Researcher: The target is an SRPBCC family protein from the Patescibacteria group, possibly a single domain of it: MIKVAKVGSSISINKPIEEVFDYTASPFNGPAFIPNLMENTNINPEKPGVGQTFNWRFNLAGLDLTGNGVGTKYERPHLAEIKTTGGGESIWTYKFNEKDGGTKVTIEVEYKLPEGVLKKVTNPPVIDKLNQHSAEEMLKNLKVILEESS

The starting design is a 68-residue minibinder: MTIRELAEKVVDVFLADGGDNWIVLYGAQMQTIADYEEENNADGLTDDEFFAFARQFEDAIAEVLRER

Folding the sequences together gives this model.
Amino acid sequence: MIKVAKVGSSISINKPIEEVFDYTASPFNGPAFIPNLMENTNINPEKPGVGQTFNWRFNLAGLDLTGNGVGTKYERPHLAEIKTTGGGESIWTYKFNEKDGGTKVTIEVEYKLPEGVLKKVTNPPVIDKLNQHSAEEMLKNLKVILEESS
Amino acid sequence: MTIRELAEKVVDVFLADGGDNWIVLYGAQMQTIADYEEENNADGLTDDEFFAFARQFEDAIAEVLRER
Repeated sequence: MIKVAKVGSSISINKPIEEVFDYTASPFNGPAFIPNLMENTNINPEKPGVGQTFNWRFNLAGLDLTGNGVGTKYERPHLAEIKTTGGGESIWTYKFNEKDGGTKVTIEVEYKLPEGVLKKVTNPPVIDKLNQHSAEEMLKNLKVILEESS
Repeated sequence: MTIRELAEKVVDVFLADGGDNWIVLYGAQMQTIADYEEENNADGLTDDEFFAFARQFEDAIAEVLRER
């Protein structure tokens, strides 16, 4: 039996929605704002969209882990979704909405845990706190990059 | 339990699953950190202290992985 874990967070970025979307949805930029993501390589085609594939390398606890990603949804400038495989399965969803002259970015990540990994996933608020903090760090990095680049 | 002993348990879970699934490593790590928060919340654990433990725990896991 596989358990699905889900985490989400939002931030407001004072930049136009197309600029925020195009930066965030490109695998070329992932390593700059996603903590522990070391590189995305073999990005093909280079233009983002459904069916774009790449290889990721992630350093977790000092261990380099690798896998693949594929774009599964691309509705510029509002929605991008990526499915990852290798080292586990996850779905990364980025949502963008105009708000107060800027852009609200929402990140949602779903990942599947093999049976027995979390024998007692009985404290969702604390696990949500950890996952939300990680998503918040990602979004804060993104905000700094985009707002400092103008 | 010591932070080292906790890290050994996380690594045991990860390696028993095959040692190549980051979601397994991440999930076991998160569960341990959640248990730490639950055990220490009533004593006034701050967010800074909580995340300092999370960082130290990640380092401990890395140390155990290097040894194995």

Where is the site?

Modeller: It spans the target's helical residues between G116 and E137, the strands and loop from L60 to L65, and nearby loops. All structures and binding effects here are computed rather than measured.

Researcher: What do F51->M and I61->V do in the binder's helix 3?

Modeller: Predicted binding stays about the same. Neither the start nor this variant has a reliable placement on the target, so we learn little about either position. The start remains the parent, the best design so far, on which changes are made.

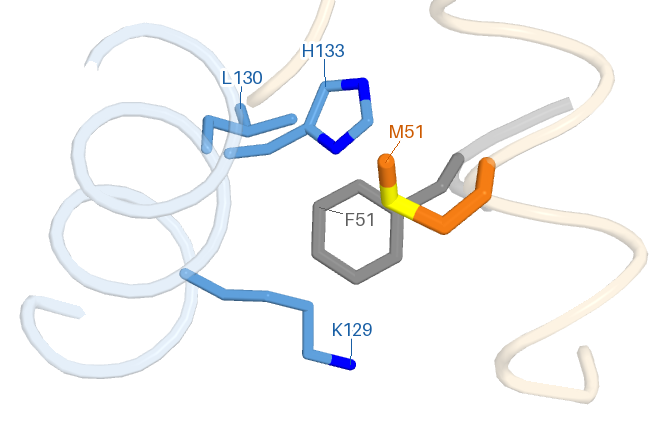
F51->M near target K129, L130 and H133, with the old binder overlaid on the new pose, the old side chain gray, the new one orange and target residues blue. Dashes in these pictures mark polar contacts in a single prediction; only those that persist from model to model count as bonds in the text.

Researcher: And E58->M, in the same helix?

Modeller: That is a large predicted gain, and it becomes the parent. The binder now settles into a defined pose, although M58 only grazes target A61. Removing a negative charge beside a nonpolar patch may matter more than anything methionine adds.

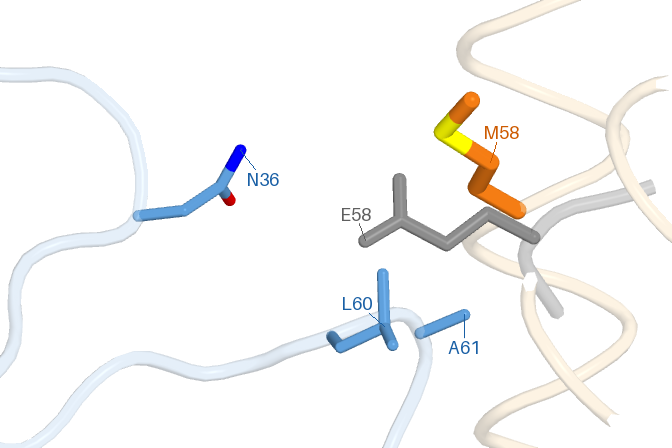
E58->M with target N36, L60 and A61.

Researcher: What about I33->M with E37->R in helix 2?

Modeller: Together they are predicted to weaken binding greatly. In the parent, I33 rests against target L130 and E37 forms a salt bridge with target K129; the variant has no dependable pose. Arginine could repel that lysine, and methionine could fit less well, but their effects can't be separated.

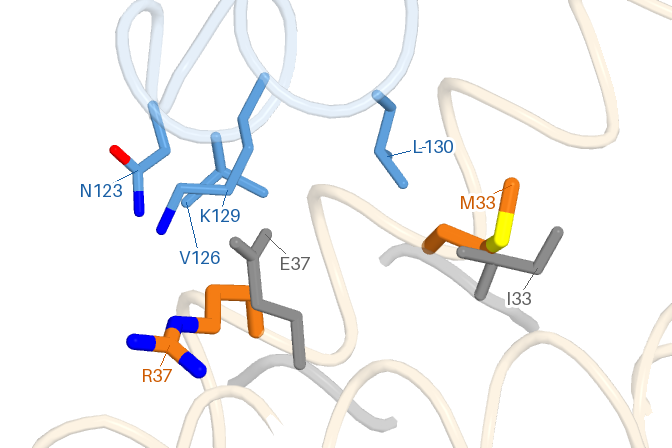
I33->M and E37->R with target N123, V126, K129 and L130.

Researcher: How does Q56->S in helix 3 fare?

Modeller: It is predicted to be harmless but no help, so it isn't kept. Neither polar side chain makes lasting contact with the target.

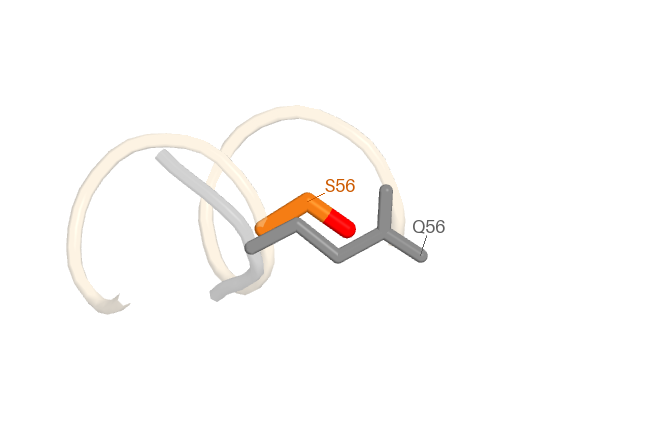
Q56->S, with no target residue close enough to draw.

Researcher: And F14->D in helix 1?

Modeller: This change is expected to reduce affinity. F14 lies against target L63, and aspartate loses that contact. Binder W22 also loses target P114, and binder Y26 loses target I127, suggesting that the ring helps seat the wider hydrophobic face.

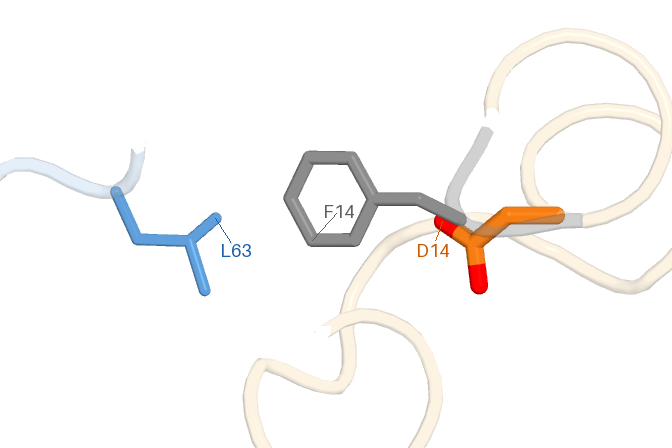
F14->D with target L63.

Researcher: What happens with G27->H and Q29->K in helix 2?

Modeller: The pair gives a large predicted loss. G27 only brushes target K120 and V121, whereas H27 presses against target L113 and V117. K29 gives up glutamine's light touch on target L60 and A61. The pose shifts: binder W22 leaves target L60, L65 and P114 for target W56 and a backbone hydrogen bond with target G87, which binder N21 also meets. The new contacts apparently don't repay the lost ones, and either change could be responsible.

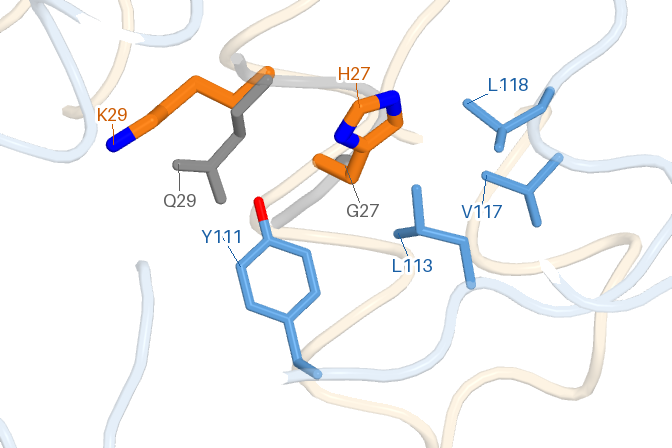
G27->H and Q29->K with target Y111, L113, V117 and L118, the old binder overlaid on the new pose.

Researcher: What of A62->R in helix 3?

Modeller: Expected affinity hardly moves, so alanine stays. It sits against target A61 and shares a backbone hydrogen bond with it. Arginine contacts target A61 and G62 and instead hydrogen bonds to target N36 and N59, which looks like an even trade.

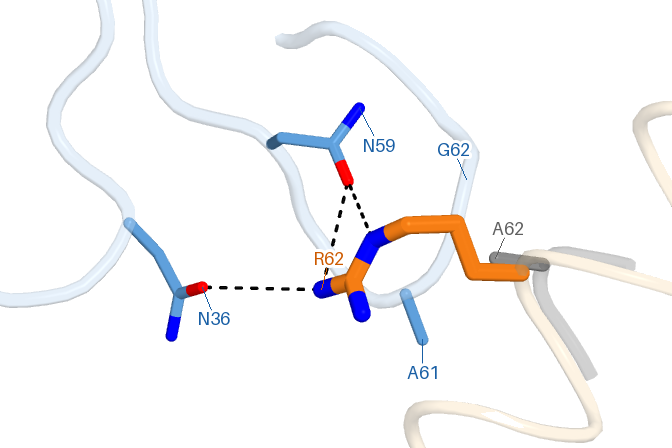
A62->R with target N36, N59, A61 and G62.

Researcher: And F50->M with F51->H, also in helix 3?

Modeller: They are predicted to be severely damaging. Both parent rings lie on target K129 and L130, with F50 also reaching target V126 and F51 target H133. The variant can't be placed reliably. Broad nonpolar rings probably cover this helix better than a flexible methionine and a polar histidine, though neither change is isolated.

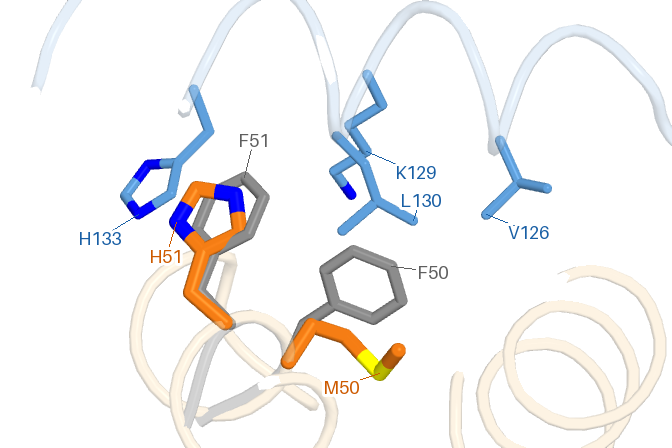
F50->M and F51->H overlaid on the earlier design's pose, with target V126, K129, L130 and H133.

Researcher: What does L6->K do in helix 1?

Modeller: It is predicted to strengthen binding and is carried forward. Neither residue steadily touches the target, so the contacts don't explain the gain.

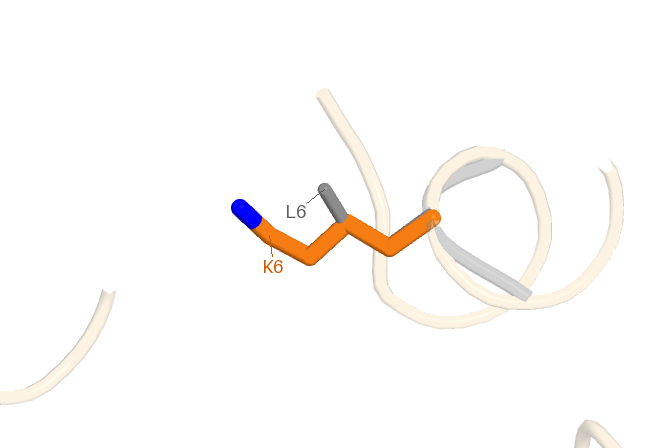
L6->K, with no target residue near enough to show.

Researcher: How about A28->E in helix 2 with M58->S in helix 3?

Modeller: The pair is expected to enhance affinity, and both join the parent. A28 only skims target K120, while E28 lies along it and forms a salt bridge, a plausible but unisolated source of the gain. S58 keeps a faint contact with target A61 but drops the one with target L130, and binder A62 stops packing against target A61. Position 58 apparently doesn't need methionine's bulk.

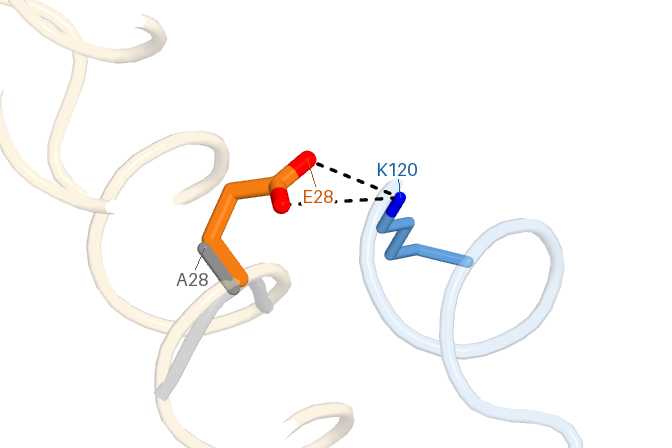
A28->E with target K120.

Researcher: And A54->R in helix 3?

Modeller: That is predicted to be harmful. Alanine scarcely reaches target L130, while arginine leans on it and hydrogen bonds to target H133. These added contacts don't explain the loss; confining a large charged side chain there may be costly.

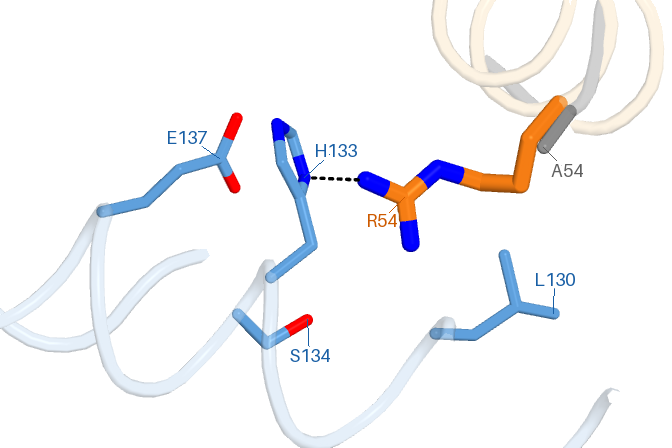
A54->R with target L130, H133, S134 and E137.

Researcher: What about G27->A alone, in helix 2?

Modeller: It is predicted to be tolerated, without benefit. The methyl group meets target V117 and K120, where glycine only brushes target K120 and V121. The parent keeps glycine.

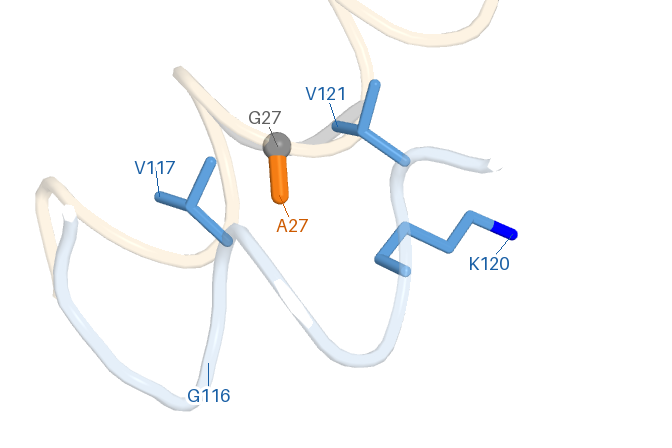
G27->A with target G116, V117, K120 and V121.

Researcher: And G27->S?

Modeller: Predicted binding is again level with the parent. Serine rests on target K120, and binder I23 picks up target V117. Small side chains seem interchangeable here, and glycine stays.

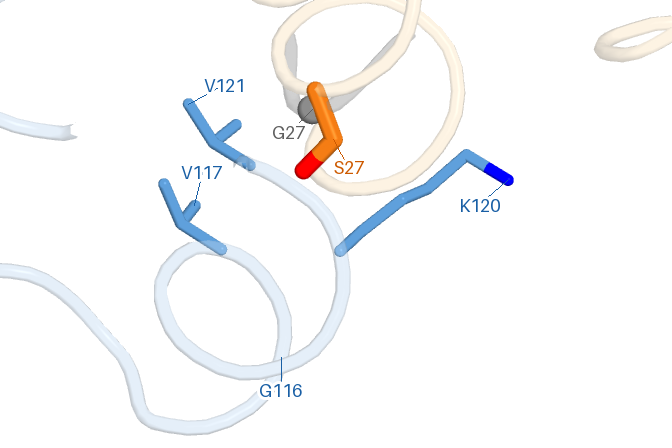
G27->S with target G116, V117, K120 and V121.

Researcher: What does L25->Y do in that helix?

Modeller: It is predicted to be neutral and isn't adopted. Tyrosine keeps leucine's contact with target L63, adds target L60 and A61, and hydrogen bonds to the A61 backbone. Binder L65 also reaches target L63. Why these extra contacts bring no gain is unclear.

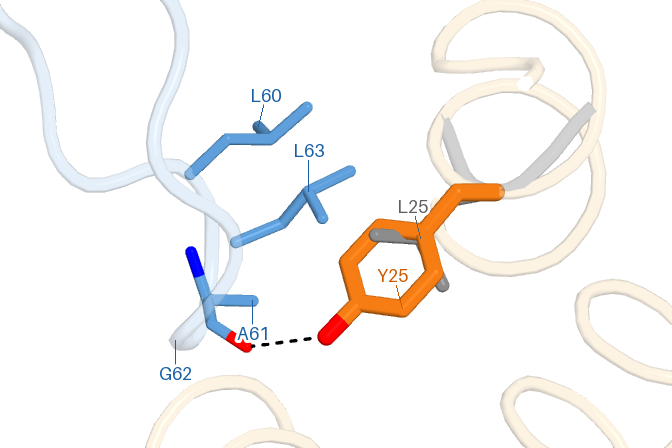
L25->Y with target L60, A61, G62 and L63.

Researcher: And A34->S with E37->Y, further along helix 2?

Modeller: Expected affinity is about the same, so the parent stands. Position 34 stays against target V126. Y37 replaces the salt bridge to target K129 with packing on that lysine and V126. Binder Q31 gains target V121 and binder E38 hydrogen bonds to target N123, while binder Y26 loses target I127. The gains and losses may cancel.

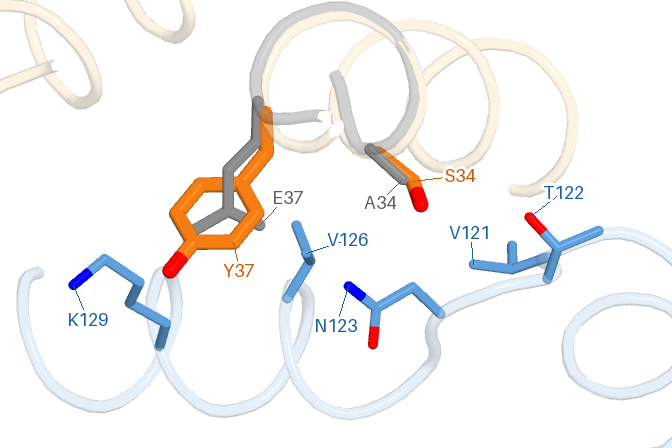
A34->S and E37->Y with target V121, T122, N123, V126 and K129.

Researcher: How does A62->E in helix 3 fare?

Modeller: There is no clear predicted gain or loss, and alanine remains. Glutamate preserves the backbone hydrogen bond to target A61, settles against target A61 and G62, and hydrogen bonds to target N59. With arginine also tolerated, charge seems unimportant here.

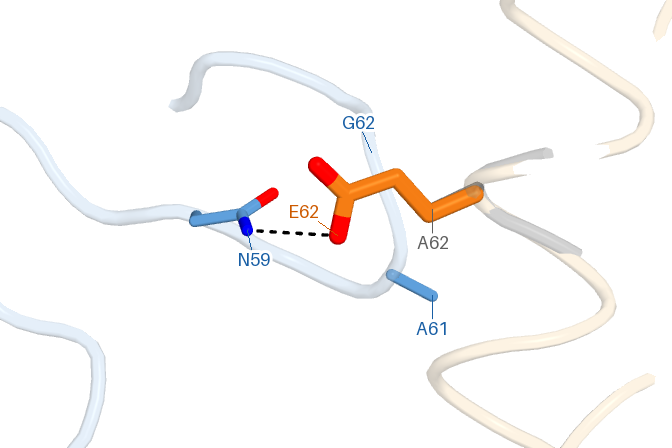
A62->E with target N59, A61 and G62.

Researcher: What about F50->M with S58->M in helix 3?

Modeller: This variant is predicted to weaken binding sharply, and it has no trustworthy pose. In the parent, F50 covers target V126, K129 and L130, while S58 just grazes target A61. Earlier parents held a pose with M58, so losing the F50 ring is the likelier cause, though that remains an inference.

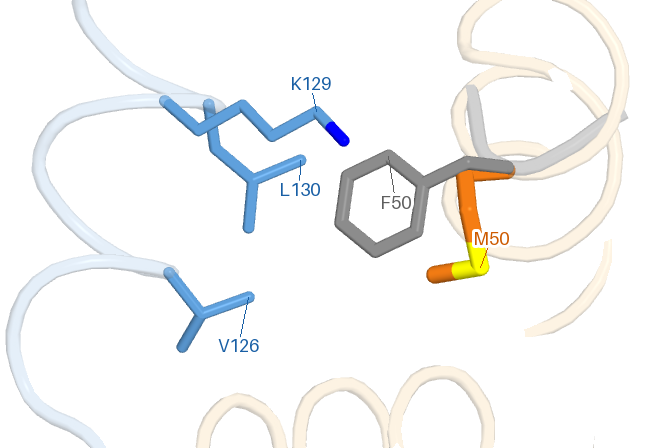
F50->M overlaid on the earlier design's pose, with target V126, K129 and L130.

Researcher: Which design is best overall?

Modeller: The one carrying L6->K, A28->E and, by way of methionine, E58->S. It is predicted to bind far better than the start, with a confidently modelled interface: MTIREKAEKVVDVFLADGGDNWIVLYGEQMQTIADYEEENNADGLTDDEFFAFARQFSDAIAEVLRER

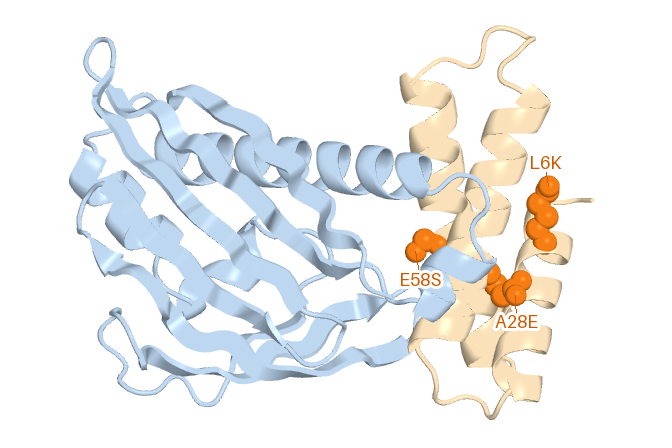
The final complex, with the target pale blue, the binder pale orange and side chains that differ from the start as orange spheres.

Researcher: So what does this target want from a binder?

Modeller: The predictions favor a broad hydrophobic face. Binder F50 and F51, with M30, I33 and A34, cover the target helix from V126 to H133. Aromatic W22 and Y26 on the binder span target L60, L65, P114, V117 and I127, while binder F14 and L25 cover target L63.

Complementary polar groups surround that face. Binder E28 pairs with target K120, binder E37 and D47 with target K129, and binder R55 with target E137, while binder Q31 hydrogen bonds to target T122.

On the binder, the predictions also favor an uncharged residue at 58, small ones at 27 and 54, and lysine at 6, with latitude at 56 and 62. They argue against aspartate at 14 and arginine at 54. On the evidence of paired changes only, they also disfavor replacing F50, combining M33 with R37, and combining H27 with K29. Extra contacts alone don't ensure a predicted gain.